# Substitutions in a minibinder for 2-deoxy-D-gluconate 3-dehydrogenase

The target is a bacterial 2-deoxy-D-gluconate 3-dehydrogenase.

Target sequence: MNRFSLAGRVAMVTGCNKGLGQGLALALAEAGADIVGVNRSEADDTRSRIEALGRRYTGIAAELGRDAPAAIVEQALNATGQLDILVNNAGTIRRAPAIEFTEATGTP

Starting binder, the first template: GLSLEEFLGGEGNAGVAIAPPPNPSPEEREELLEWEKEFNELLIEFMQSDDPEIREDARYMRKEFIEFLKRQ

A model of the two together, with the target as the first chain:
Amino acid sequence: MNRFSLAGRVAMVTGCNKGLGQGLALALAEAGADIVGVNRSEADDTRSRIEALGRRYTGIAAELGRDAPAAIVEQALNATGQLDILVNNAGTIRRAPAIEFTEATGTP
Amino acid sequence: GLSLEEFLGGEGNAGVAIAPPPNPSPEEREELLEWEKEFNELLIEFMQSDDPEIREDARYMRKEFIEFLKRQ
């Protein structure tokens, strides 16, 4: 897969401590982006791997749905001066348990 | 379109938003299109992960990303 260079870009990735969010953050950093990670607690492994790629990682400790989104964006802009991409992974919705729901939830 | 704050604040708003400069130049617009293509291809790659949780999350995120692009 060919990737467009992201040198000079900043991407915010929420929920990037593991799983898909981590994979996306690493891929964006490999393409040249600096990363702002938004997690409830420190994403030590993700930070270490991004910094090993030579990219900057800025951690913001926050919980979406509880902390004000404007404050999170302001904190990121204060740290990096720009945000070009937002990957909101922390808001992933899973299908409701089968015992009480029959409606479509967008699950394939 | 949604602002970054609105996109980030919605419950269950998994997905991707791109914050282009206001009034992007033709070059910036072309970069955005390449961006969208490359990111879509990256999500398809994760949809083939050996980890079933990553596959499911990637499928859901790609669905949301495509819906976001339709609203541009």

All structures and outcomes here are computed predictions, not laboratory measurements.

## Trial 1

Binder D57, in helix 3, rests against target L20. Would D57I be predicted to mature affinity?

Result: No, it sharply erodes predicted affinity. The variant has no reliable placement on the target. Isoleucine might seem a good partner for leucine, and the contacts do not explain the loss.

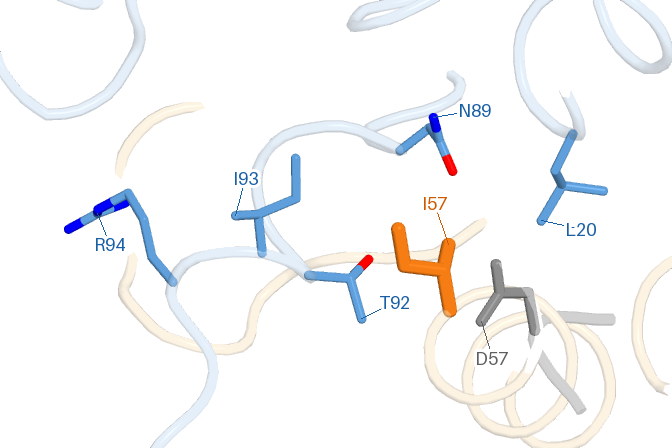
D57I near target L20, N89 and T92, with the old side chain gray, the new one orange and target residues blue. The close-ups each come from a single predicted structure, whose polar contacts are dashed; some don't hold up in repeat predictions, and the text doesn't count them.

## Trial 2

Binder L42, in helix 2, touches target L24 and A27, while E56, in helix 3, has no regular partner. What is the predicted verdict on L42F with E56D: tighter, looser or the same binding?

Result: Looser. F42 meets the same residues, and D56 remains unengaged. The ring may be too bulky against this target helix, though the two substitutions are not tested separately.

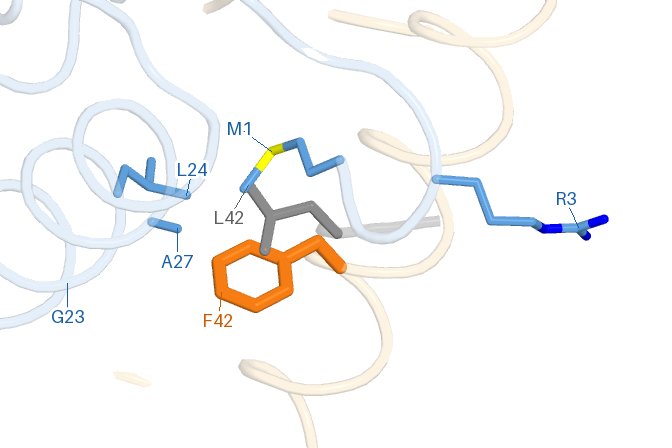
L42F beside target G23, L24 and A27.

## Trial 3

Binder G15, in a loop, shares a backbone hydrogen bond with target N88. W35, in helix 2, lies against target F4, L6 and I85. Suppose someone swaps in G15T and W35M. Would that be a predicted upgrade for binding?

Result: Yes, an upgrade, and both enter the template. T15 keeps the hydrogen bond and reaches target T92, while M35 retains tryptophan's partners. Binder F7 takes over from N13 in hydrogen bonding to target N88, and binder L8 and I18 gain target M12 and I85, respectively. Threonine may steady the loop, or flexible methionine may fit the hydrophobic patch better, but neither can be credited alone.

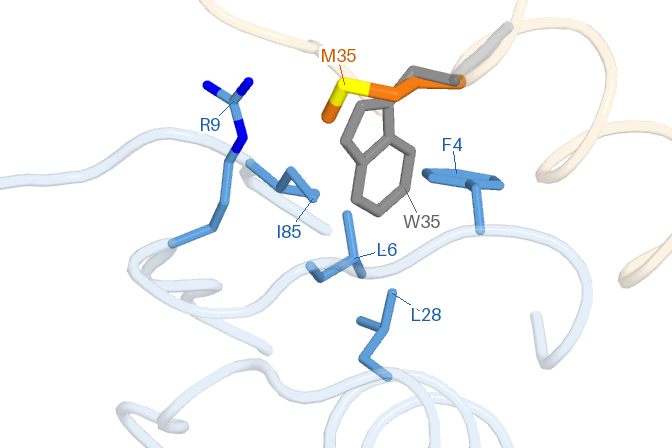
W35M among target F4, L6 and I85.

## Trial 4

Binder F46, in helix 2, covers target L20, G23 and L24. Would F46N count as affinity-maturing in the predictions?

Result: No, predicted affinity falls steeply. No dependable bound arrangement emerges. The ring probably fills the space that glycine leaves between the leucines, a job that suits small, polar asparagine poorly.

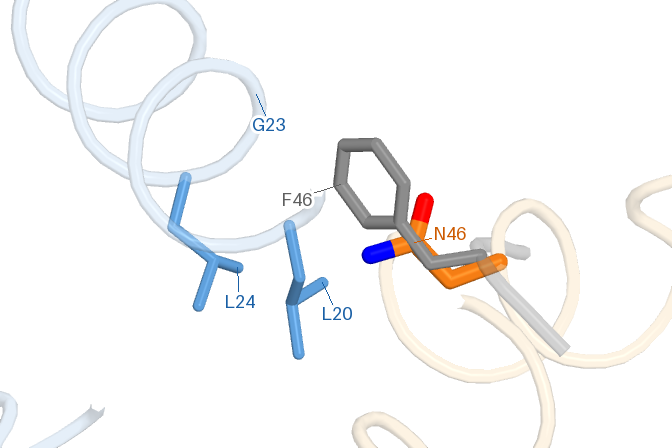
F46N laid onto the template's pose, with target L20, G23 and L24.

## Trial 5

Binder A17, in the strand, pairs its backbone with target L86. Is modelled binding tighter, looser or the same with A17L?

Result: Tighter, and L17 joins the template. The backbone hydrogen bond persists. Binder M35 gains target R9, while F7 loses its hydrogen bond to target N88 and L8 leaves target P69. The larger side chain may bury more hydrophobic surface beside target L86, although it finds no new partner here.

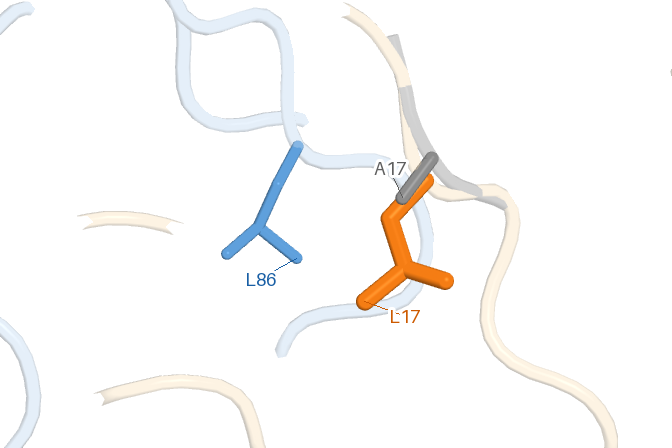
A17L next to target L86.

## Trial 6

Binder E34, in helix 2, leans on target F4. Would swapping in E34R be an upgrade for predicted binding?

Result: No, more of a wash, so E34 stays. R34 makes no lasting contact, which suggests that this position contributes little.

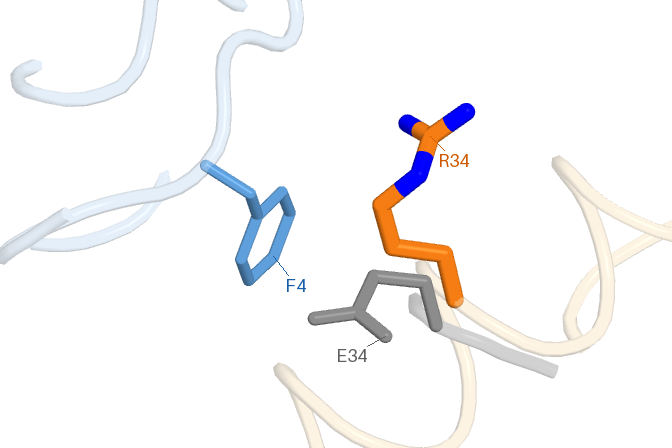
E34R with target F4.

## Trial 7

Binder L8, in helix 1, sits against target M12 and L86. Would L8E be expected to mature affinity?

Result: No, it erodes predicted affinity. The binder shifts, and E8 meets target P69 instead. Binder L4 loses target L83 and L86, and E5 loses target A70. The cost of burying a charge probably displaces the helix.

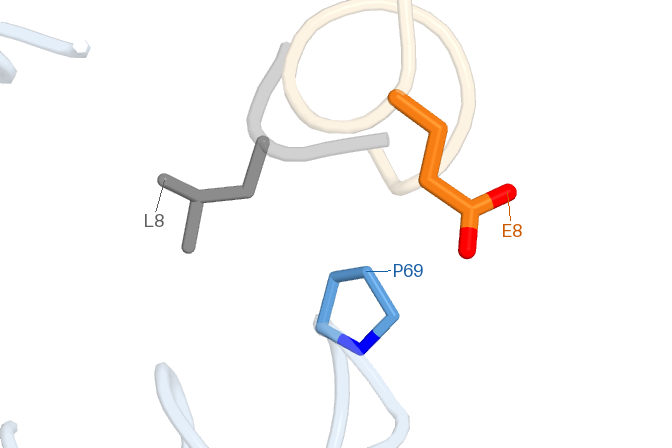
L8E near target P69, with the old binder laid onto the new pose.

## Trial 8

Binder E45, in helix 2, touches target M1, and Y60, in helix 3, touches target T92. What is the computed verdict on E45Y with Y60H: tighter, looser or the same?

Result: About the same, and neither is kept. Y45 has no stable partner. H60 contacts target T92 and R94 and hydrogen bonds to the T92 backbone. Binder L8 trades target L86 for P69 and a hydrogen bond to N88. Gains and losses may cancel, or the new bonds may merely replace bonds to water.

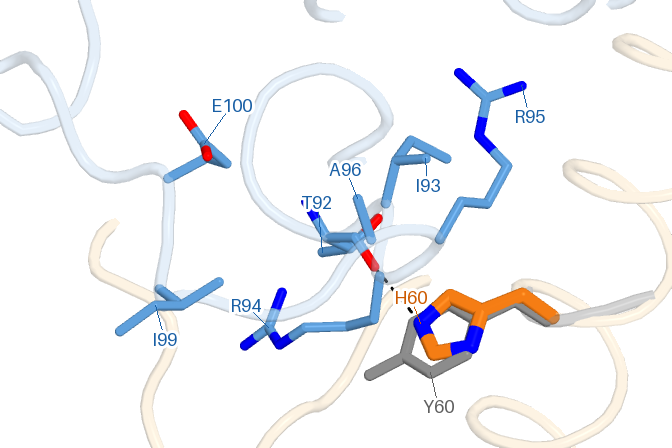
Y60H beside target T92, I93 and R94.

## Trial 9

Binder L43, in helix 2, presses against target L24, while R59, in helix 3, grazes target T107. Suppose L43V and R59K go in together. Is that a predicted upgrade?

Result: No, a downgrade. V43 only brushes target L24, and K59 has no consistent contact. Valine is shorter and less suited to helices than leucine, which may explain the loss, but R59K could contribute.

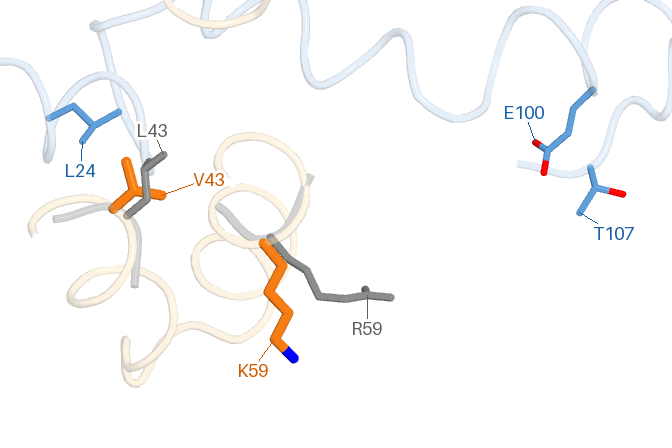
L43V and R59K with target L24, E100 and T107.

## Trial 10

Binder L4, in helix 1, nestles among target V73, L83 and L86. Would L4F be an affinity-maturing change in the model?

Result: No, predicted affinity stays about flat, and L4 remains. Binder F4 keeps the same partners, so the patch seems to accept either hydrophobic shape. Elsewhere, binder E56 comes near target E100, and their like charges could offset a small gain.

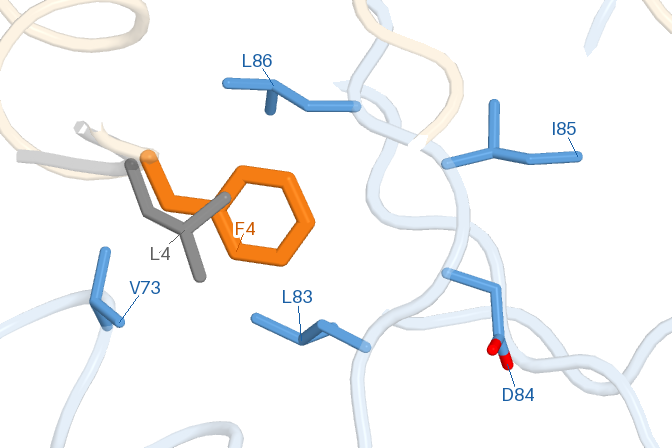
L4F among target V73, L83 and L86.

## Trial 11

Binder F7, in helix 1, lies on target L86 and N88, and E45 touches target M1. Do F7K and E45L make predicted binding tighter, looser or the same?

Result: Much looser. K7 makes a backbone hydrogen bond to target N88 but lacks the ring's packing, and L45 is unengaged. Binder L8 and A14 gain contacts, but L4, A19 and F39 stop packing against target V73, D84 and L28, respectively. Losing the ring is the likelier cause, since trial 8 tolerates a change at position 45, though F7K is not isolated.

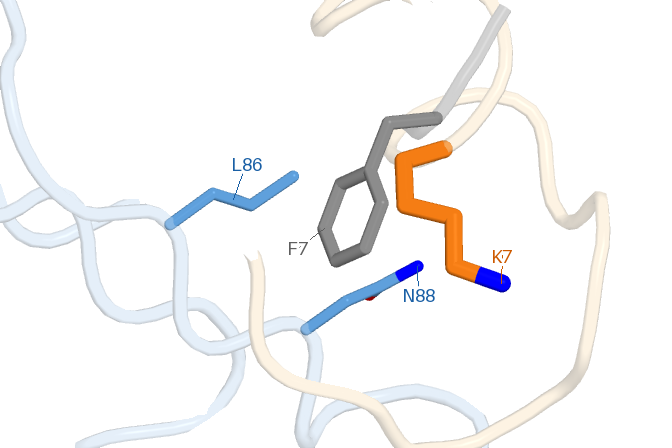
F7K beside target L86 and N88.

## Trial 12

Binder E45 still rests on target M1. Suppose someone swaps in E45D alone. Would predicted binding get an upgrade?

Result: No, it is roughly a wash, so E45 stays. The shorter aspartate loses target M1, and binder E5 loses target V73. Both contacts appear dispensable.

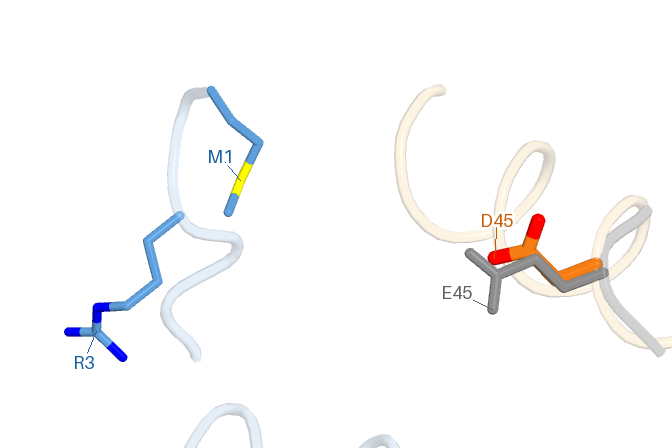
E45D near target M1 and R3.

## Trial 13

Binder L17 hydrogen bonds to target L86, backbone to backbone. Would L17M be predicted to mature affinity?

Result: No, computed affinity hardly moves, and L17 stays. M17 preserves the bond and, being similarly large and hydrophobic, probably covers much the same surface.

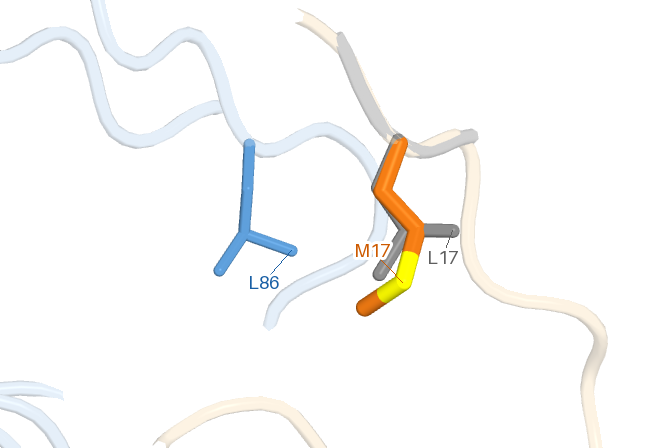
L17M next to target L86.

## Trial 14

Binder E5, in helix 1, lies along target P69, A70 and V73, and L43 meets target L24. What is the predicted verdict on E5K with L43Q: tighter, looser or the same?

Result: Far looser. The complex can no longer be modelled with confidence. Polar glutamine may suit target L24 poorly, consistent with trial 9, but the charge reversal at binder position 5 could also matter.

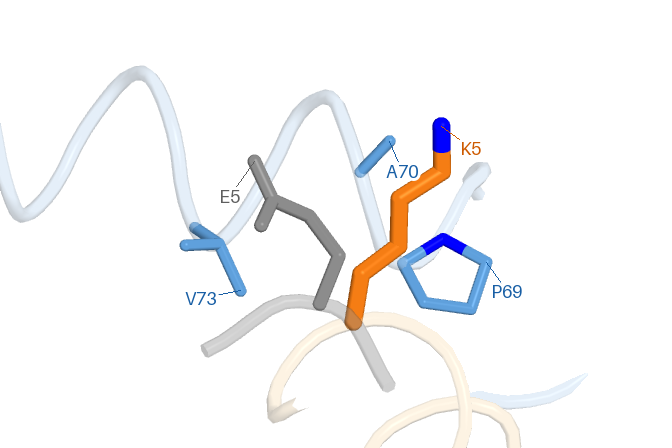
E5K with target P69, A70 and V73.

## Trial 15

Binder L17 pairs with target L86, and R59 lightly touches target T107. Would swapping in L17A and R59K be a predicted upgrade?

Result: No, a downgrade. A17 keeps the backbone bond, and K59 has no regular partner. Binder L8 gains target P69, but L4 loses target V73 and F7 stops packing against target N88. Undoing trial 5 plausibly explains the loss, although R59K appears only in losing pairs and may share the blame.

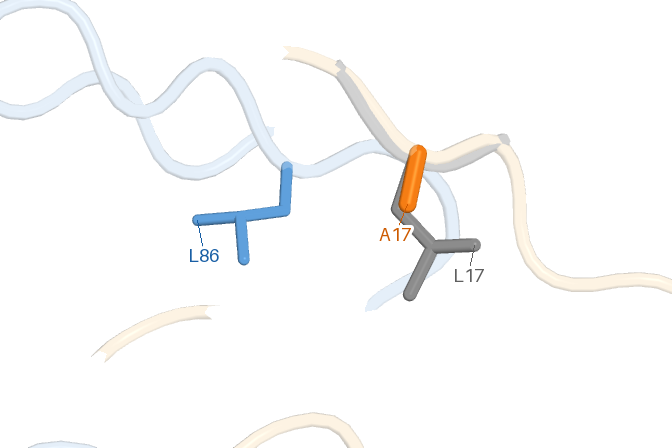
L17A next to target L86.

## Trial 16

Binder F39, in helix 2, sits against target L24, L28 and V87. Would F39M be expected to mature affinity?

Result: Yes, it matures predicted affinity and enters the template. M39 only skims target L28, I85 and V87, while binder E5 loses target V73 and L8 loses target L86. The contacts do not explain the gain, though a flexible side chain might relieve crowding.

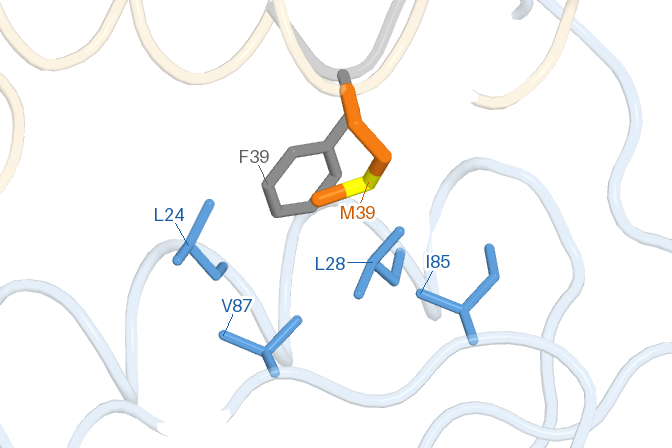
F39M among target L24, L28, I85 and V87.

## Which design comes out best?

The best design carries G15T, A17L, W35M and F39M. It is predicted to be far better than the starting binder, with a confidently modelled interface.

Final sequence: GLSLEEFLGGEGNATVLIAPPPNPSPEEREELLEMEKEMNELLIEFMQSDDPEIREDARYMRKEFIEFLKRQ

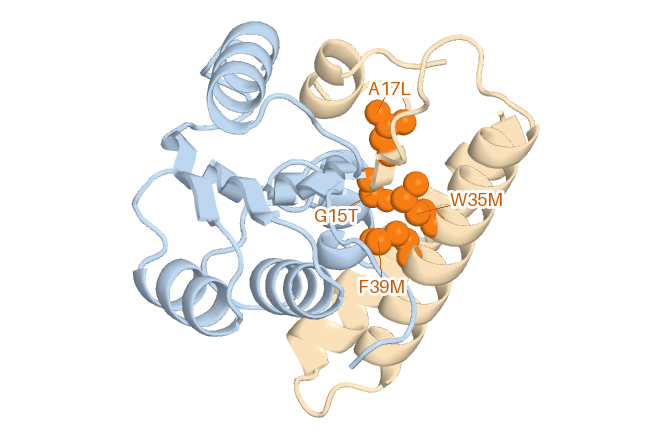
The final complex, with the target pale blue, the binder pale orange and the changed side chains as orange spheres.

## What does this target want from a binder?

The predictions favor hydrophobic packing around a paired strand. The backbones of binder positions 15, 17 and 19 bond to target N88, L86 and D84, respectively. Position 17 does better with leucine or methionine than with alanine, and in the final model its leucine also lies against target L86.

On the target helix bearing L20 and L24, the predictions favor keeping binder F46 and D57 and, less certainly, L42 and L43. Methionine is favored over phenylalanine at binder position 39. M35, facing target F4, L6 and I85, is favored together with T15. Binder helix 1 does best with hydrophobic residues: leucine or phenylalanine at 4, leucine at 8 and probably phenylalanine at 7.

Binder positions 34 and 45 seem tolerant, although E45 forms a salt bridge with target R3 in the final model. The changes to avoid are charge at binder position 8 and probably 7, a small polar residue at 46, isoleucine at 57, and possibly extra bulk at 42 or a shorter or polar side chain at 43.